# Pairing a minibinder with a strand of a DUF3806 domain

An exposed β-strand offers backbone hydrogen bonds to a partner, but water satisfies those groups too. A binder has to earn its place by also fitting the surroundings, which here mix hydrophobic side chains with acidic ones. The target is a DUF3806 domain-containing protein from Microvirga, and the binder is a 63-residue minibinder.

Target sequence: MANHPLYQPLWDDHAALLADRRALLARLISPASIESAQRLLDCRTVADDAIGDQEAIGVLIGDELVRAAGFEWATVDDDYGSEPVVAHPSKMAVIASLSAVTNRFEDGDIPFDIQGFIEEALAIIQETETSDRNTRE

Starting binder: MKEIEVFEIDVDEDDVAIYEYKGVPVVRLKKRNIYLYSDEKYKLVFFLSNGKLTIKKIKLKDE

A model of the two together, with the target as the first chain:
């Protein structure tokens, strides 16, 4: 597929945002890990209006999906606005990991289970596989 | 040759939005922050009932 109707290559502005949020995360937790980010949420250290900190956790989640599940960063630009997402070329799903965190702060659903979010997302997304299945172990 | 696969997701029905964007059917799972979409090779057909989202994955055109 030459052009994807829903997402496009990551915009330069979004790549800069990701880099800024990674630097911010390194100041919040060291080392940066899902476990350390979970502790940061559980301790209620991140303020409800600290959008940058919230997004930094979202970038960590997306980076884990890139590392562990072969996703790649991309941009969705639709009628609701534009945001970085993680996408996979052989799956019919994208994950908006930054807004996954900010929406939960907005809704008062903090702390949330980061590992549970990742596991549930991967289970759903596996069902959307579009490539011929690789049956090798 | 069968080109249809079916799977189900447990959902809160008020957390599901089904819409079309640039001619592409999209399901947004709001609390999961996942967008599910059809592409040129596969159509996703969505049914929402009784706290379950049923998704049919239908291959649109053989090459």
């Amino acid at each position: 597929m030459a052009n994807h109707p829903l997402y496009q290559p990551l915009w330069d502005d979004h790549a800069a945002l990701l880099a800024d949020r990674r630097a911010l995360l390194a100041r919040l937790i060291s080392p940066a890990s899902i476990e350390s980010a979970q502790r940061l949420l559980d301790c209620r250290t991140v303020a409800d209006d600290a959008i940058g900190d919230q997004e930094a956790i979202g970038v960590l989640i997306g980076d884990e999906l890139v590392r562990a599940a072969g996703f790649e960063w991309a941009t969705v630009d639709d009628d609701y606005g534009s945001e970085p997402v993680v996408a996979h070329p052989s799956k019919m799903a994208v994950i908006a990991s930054l807004s996954a965190v900010t929406n939960r702060f907005e809704d008062g659903d903090i702390p949330f289970d980061i590992q549970g979010f990742i596991e549930e997302a991967l289970a759903i997304i596996q069902e959307t596989e579009t490539s011929d299945r690789n049956t090798r172990e | 040759m069968k080109e249809i696969e079916v799977f189900e997701i447990d959902v809160d029905e008020d957390d599901v939005a089904i819409y079309e964007y640039k001619g592409v059917p999209v399901v947004r799972l709001k609390k999961r922050n996942i967008y599910l979409y059809s592409d040129e090779k596969y159509k996703l057909v969505f049914f929402l009932s009784n706290g379950k989202l049923t998704i049919k994955k239908i291959k649109l055109k053989d090459e």

All structures and binding changes here are computed predictions, not experimental observations.

The binder's fourth strand pairs with the target backbone at M92, V94 and A96. Each candidate mutates the reference, meaning the best design so far, initially the starting binder. Mutated residues always belong to the binder, and the partners they touch belong to the target.

## The paired strand and its flanks

The first candidate combines R28→I, N33→I and I34→V. R28 grazes target N103, N33 pairs with A96 and hydrogen-bonds to R104, and I34 rests on A121 and I124. Together the mutations are predicted to impair binding severely, and no reliable complex emerges. Losing the asparagine's amide and shortening its neighbor could both loosen this end of the strand.

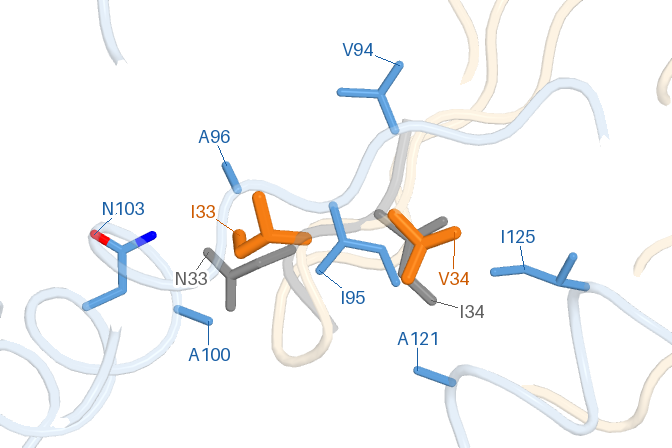
N33→I and I34→V near target V94, A96 and A100, with old side chains gray, new ones orange and target residues blue. Dashes in these pictures mark polar contacts in a single prediction; a bond that most other predictions lack is treated as absent in the text.

Next come F7→K, Y37→F and Y42→F. Binder F7 lies against target E127 and Y42 against M92 and T130, while Y37 sits among H4, L6, Y7 and M92–V94, hydrogen-bonding to the K91 and A93 backbone. After these mutations, the binder is expected to bind more loosely. Its placement is uncertain, so contacts cannot identify the cause.

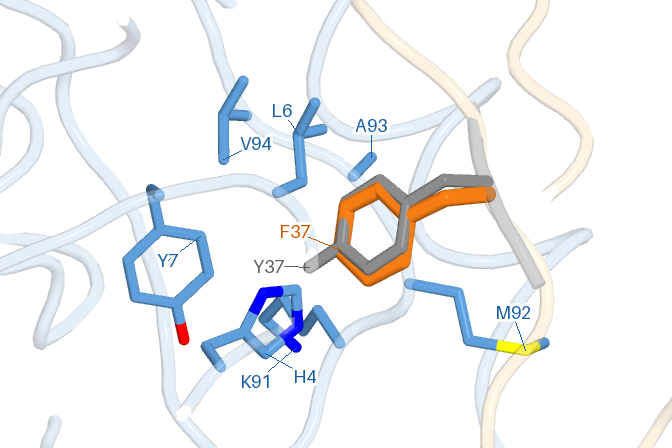
Y37→F among target H4, L6, Y7 and M92.

L29→N, D39→G and Y42→W alter a contact with target I124 and, at the latter two positions, contacts with M92. What they produce is much weaker predicted binding, without a dependable pose. A polar amide beside I124, a more flexible loop and a bulkier ring are all plausible liabilities.

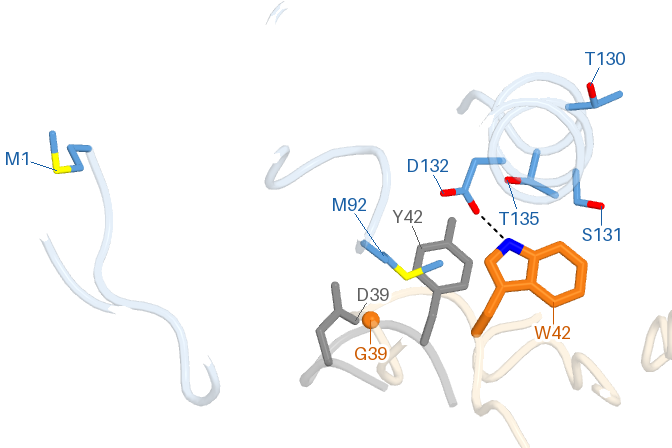
Y42→W and D39→G near target M92 and T130.

Another candidate carries Y21→F, Y42→F and K57→L. Y21 touches target D78 and hydrogen-bonds to the D77 backbone; Y42 and K57 both lean on M92, with K57 also bonding to the E129 backbone. Predicted affinity goes down sharply, and the binder finds no settled position. All three mutations remove polar groups, but their effects cannot be separated.

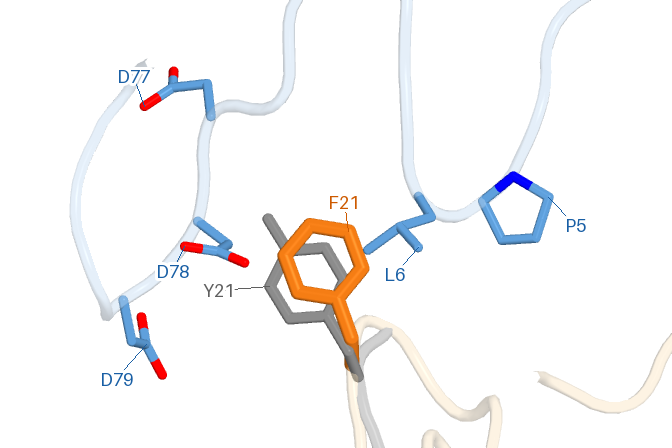
Y21→F beside target L6, D77 and D78.

V24→T, K31→N and L36→F change residues that touch target P5, R104 (through the binder's backbone) and A93, respectively. The combination is expected to impair binding greatly. No trustworthy structure results, though a phenyl ring may be too large for the space beside A93.

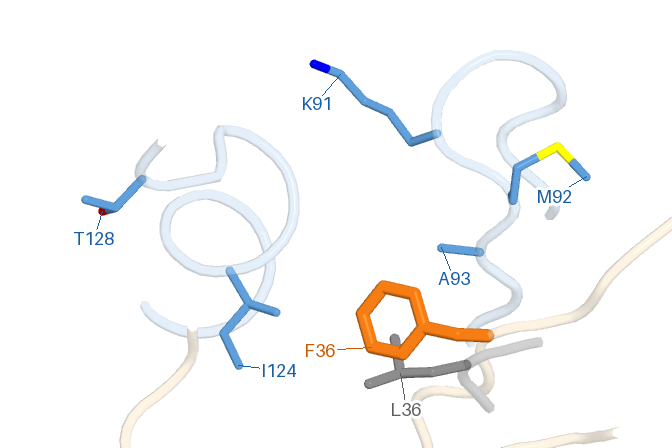
L36→F near target A93, I124 and T128.

## Around target V94 and E83

F7→K now accompanies Y35→L. Binder F7 touches target E127, and Y35 pairs with V94, covers its side chain and hydrogen-bonds to E83. After this pair, the binder is predicted to bind far more loosely, with its pose unresolved. Leucine cannot hydrogen-bond to E83, though the lysine may share the blame.

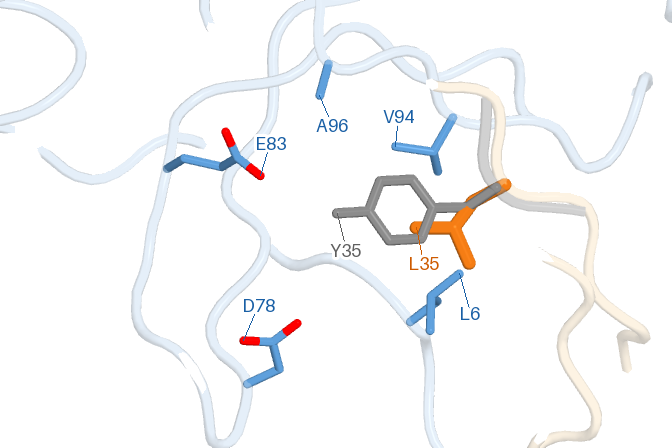
Y35→L near target D78, E83 and V94.

R32→M, Y35→D and Y42→A replace a salt-bridge partner of target E120, the hydrogen-bond partner of E83 and a ring against M92. What they produce is weaker predicted binding and an uncertain complex. Removing a positive charge and adding a negative one would be expected to suit these acidic surroundings poorly.

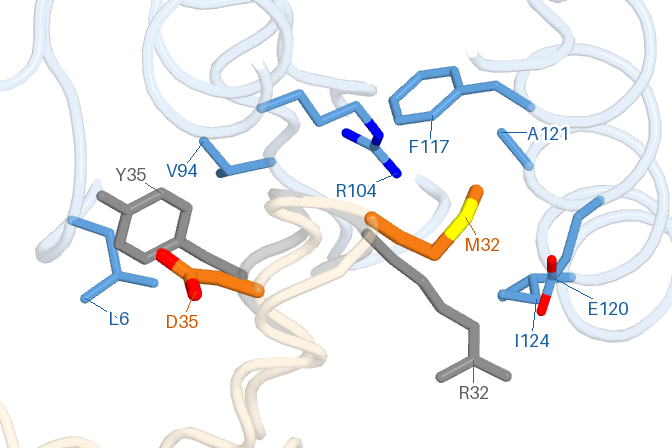
R32→M and Y35→D with target V94, E120 and I124.

In K31→D, Y35→L and L36→Y, the original residues meet target R104, the E83/V94 pair and A93, respectively. Predicted affinity for this variant drops steeply, again without a credible pose. It repeats both a leucine at 35 and a ring at 36, casting suspicion on each without isolating either.

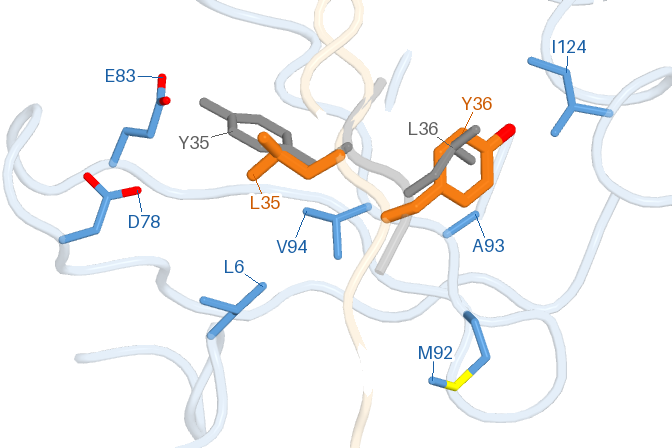
Y35→L and L36→Y near target E83, A93 and V94.

The next candidate has I4→V, K31→R and Y37→F. Binder I4 makes no lasting contact, K31 bonds through its backbone to target R104, and Y37 fills the niche between L6 and M92. These mutations make no real difference to predicted binding. R31 keeps the backbone bond but brings like charge near R104. F37 retains the strand pairing and most of the packing, suggesting that the hydroxyl is dispensable.

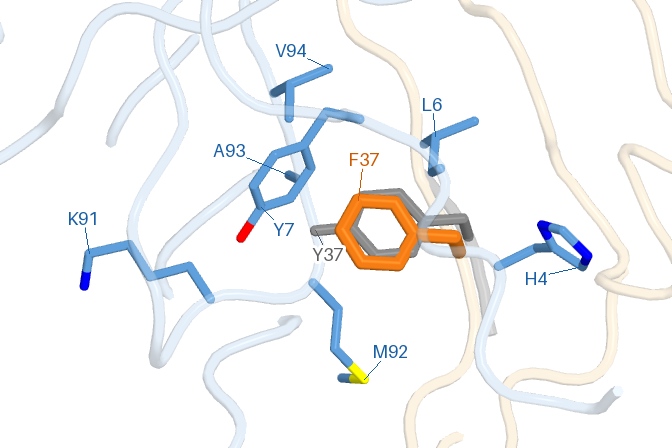
Y37→F between target L6, Y7, M92 and V94.

I9→L, Y35→F and Y37→W vary residues lying on target I124, on V94 beside E83, and in the L6/M92 niche. After these mutations, the binder is predicted to bind more loosely. Packing largely persists, and W37 hydrogen-bonds to target H4, but its side chain no longer bonds to the K91 and A93 backbone. F35 loses the bond to E83. Since F37 has already been tolerated, leaving E83 without its partner is a reasonable suspect, as is tryptophan's bulk.

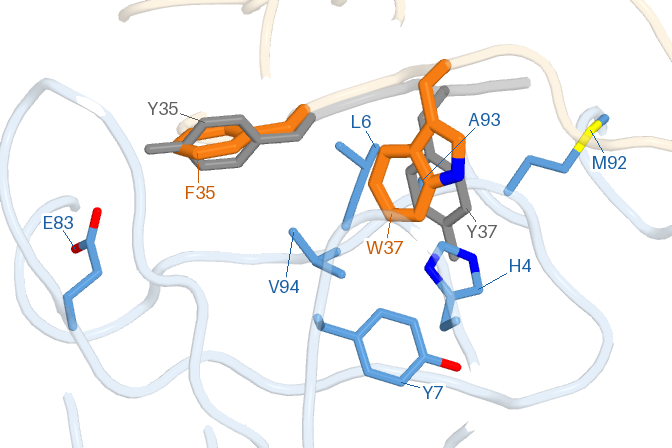
Y37→W and Y35→F near target H4, E83, M92 and V94.

## The rim around target P5 and D78

F7→Y, V24→F and D39→L affect peripheral contacts with target E127, P5 and M92, respectively. What they produce is weaker predicted binding. The binder's placement is too doubtful to explain why, although the added bulk may fit the rim badly.

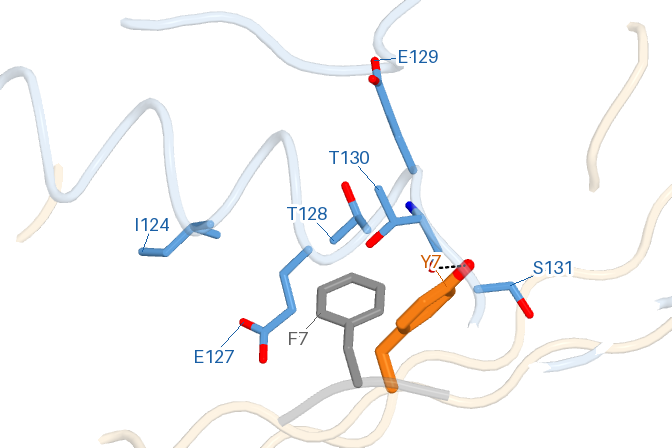
F7→Y beside target I124, E127 and T128.

Then come Y21→F, V24→I and Y35→R. Y21 meets target D77 and D78, V24 touches P5, and Y35 spans V94 and E83. Predicted affinity goes up, and this candidate becomes the reference. F21 gives up the D77 bond and gains contact with target L6, while I24 stays on P5. R35 keeps the strand pairing, lies across L6, V76 and V94, and forms salt bridges with D78 and E83. Arginine plausibly suits both chemistries, with an aliphatic stem for the hydrophobic floor and a charged tip for the acids, though the gain belongs to the trio.

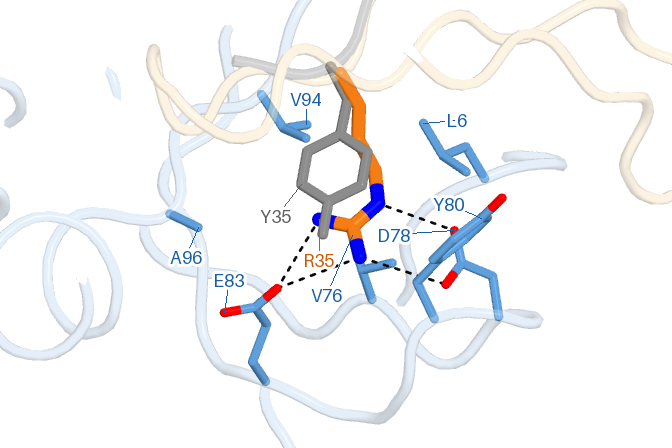
Y35→R among target L6, V76, D78, E83 and V94.

On this background, E5→S and I18→L change residues with no persistent target contact, while Y37→F removes the hydroxyl that bonds to the K91 and A93 backbone. The set is expected to leave binding about the same, and the reference stands. F37 still pairs with M92 and touches target H4 and L6, so the ring again appears sufficient.

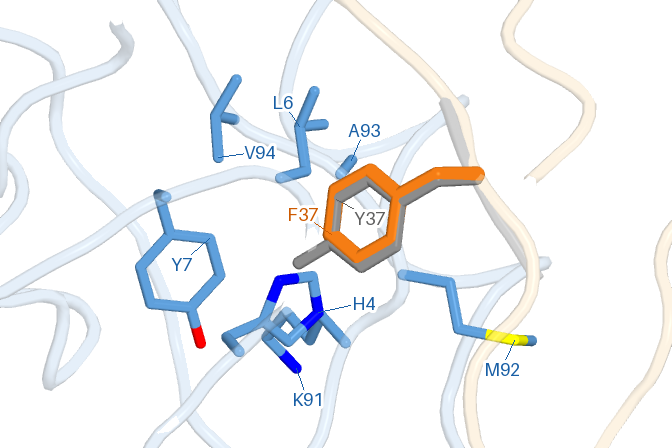
Y37→F beside target H4, L6, M92 and A93.

## The edge near target E127 and E129

The following candidate joins E5→T, I24→V and K57→E. Binder E5 has no stable partner, I24 touches target P5, and K57 leans on M92 while bonding to the E129 backbone. After these mutations, the binder is expected to bind much more loosely. None of the new residues holds a steady contact. Glutamate cannot donate lysine's hydrogen bond and may be repelled by this acidic stretch, while the shorter valine lets go of P5.

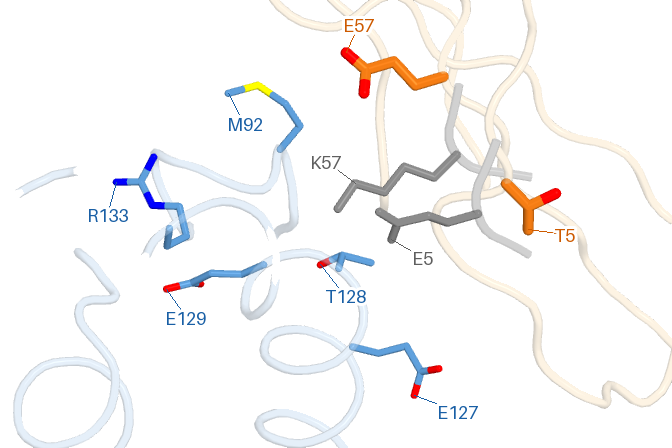
K57→E and E5→T near target M92, E127 and E129.

F7→R, K30→R and R35→V replace the ring on target E127, a lysine that brushes N103, and the arginine bridging D78 and E83. What they produce is far weaker predicted binding, with no convincing pose. Valine cannot make those salt bridges, and another loss of the ring at 7 may add to the cost.

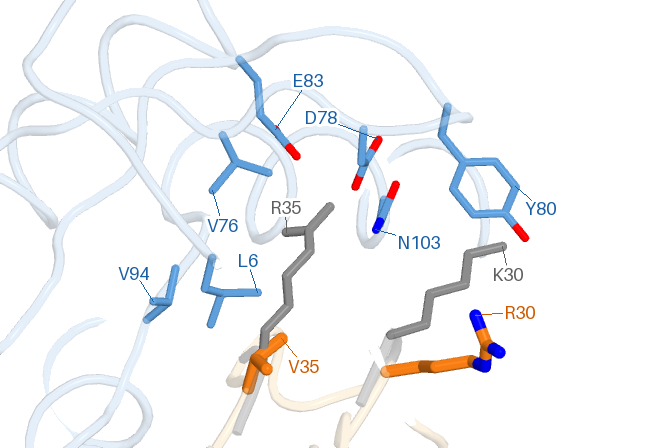
R35→V and K30→R with target D78, E83, V94 and N103.

E5→S, V6→T and F47→I all change residues without a steady target contact. Predicted affinity goes up, and all three enter the reference. S5 just reaches target E127; elsewhere, binder N33 gains a hydrogen bond to S99 and I34 loses contact with I124. These shifts do not clearly explain the gain, especially as S5 appeared earlier in a neutral candidate.

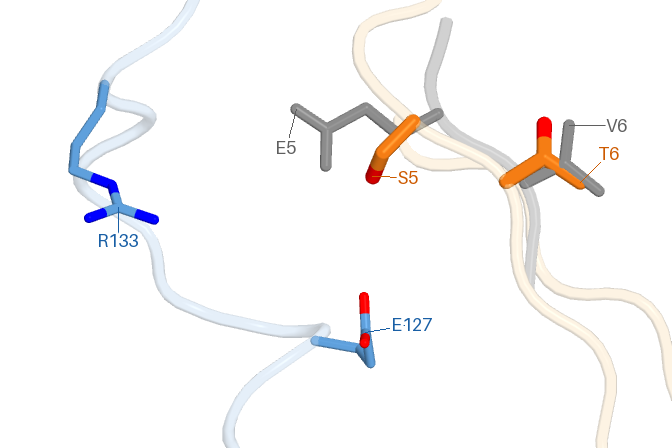
E5→S and V6→T near target E127 and R133.

## Along the paired strand again

P25→S is tried with Y37→F. P25 has no regular target partner, and Y37 occupies the L6/M92 niche, bonding to the K91 backbone. The pair is predicted to improve binding, and this candidate becomes the reference. F37 keeps the packing without that bond, and S25 makes no steady contact. Elsewhere, binder F7 and K57 engage target T128, and I34 regains I124. Because F37 appeared in neutral candidates before, relieving proline's constraint on the third strand may contribute, but this is untested alone.

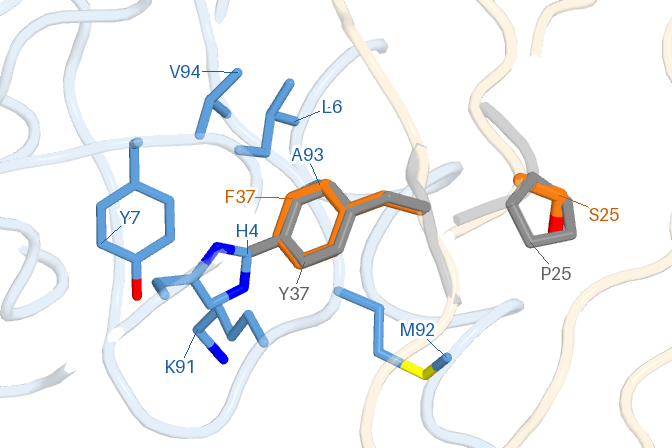
Y37→F and P25→S, with target H4, L6, K91 and M92.

F21→Y, R35→Y and F37→Y restore the starting tyrosines. F21 currently touches target L6 and D78, R35 bridges D78 and E83, and F37 sits between L6 and M92. After these reversions, the binder is expected to bind more loosely. The hydroxyls bond to D77, E83, H4 and K91, but the arginine's salt bridges vanish, as do contacts from binder A17 and R28 to target Y80. The added hydrogen bonds apparently do not compensate.

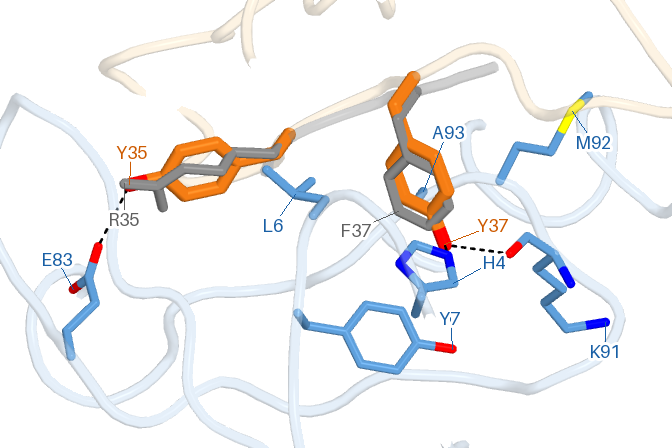
F37→Y and R35→Y near target H4, E83, K91 and M92.

Y19→E and L36→I change a ring that packs against target D78 and Y80, hydrogen-bonding to D78, and a leucine nestled among A93, I124 and T128. What they produce is weaker predicted binding. E19 bonds to Y80 but loses the packing and brings negative charge toward an acidic loop. I36 only skims its neighbors, suggesting that leucine's shape fits better than its β-branched isomer.

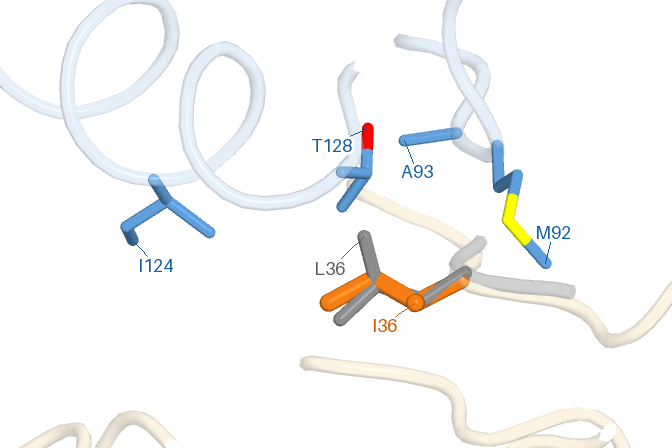
L36→I among target M92, A93, I124 and T128.

## The assembled interface

The best design carries E5→S, V6→T, Y21→F, V24→I, P25→S, Y35→R, Y37→F and F47→I. It is predicted to bind far better than the start, with a confidently modelled interface.

Final binder: MKEISTFEIDVDEDDVAIYEFKGISVVRLKKRNIRLFSDEKYKLVFILSNGKLTIKKIKLKDE

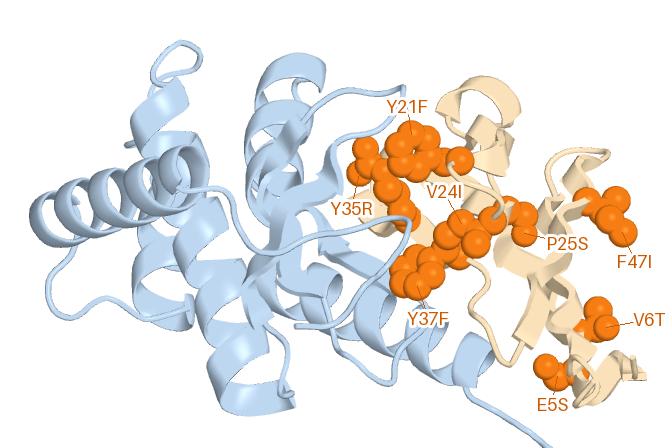
The final complex, with the target pale blue, the binder pale orange and side chains that differ from the start as orange spheres.

The predictions favor a binder whose residues 33–37 pair with the target strand from A96 to M92. Along it, they favor asparagine at 33 for target S99 and R104, isoleucine at 34 against I95 and I124, and leucine at 36 between A93 and the helix. Position 35 does best with arginine, covering V94 while reaching D78 and E83. At 37, phenylalanine suffices for the L6/M92 niche.

Around that strand, the preferred binder residues are phenylalanine at 7 against the target's I124–T128 stretch, tyrosine at 19 on Y80, phenylalanine at 21 on L6 and isoleucine at 24 on P5. Tyrosine at 42 covers M92, arginine at 32 meets E120, and lysine at 57 bonds to the T128 and E129 backbone.

The predictions argue against acids at binder positions 19, 35 and 57, purely hydrophobic side chains at 35, rings or β-branching at 36, and positive charge at 7. Every candidate changes several residues, so these preferences remain inferences from combinations.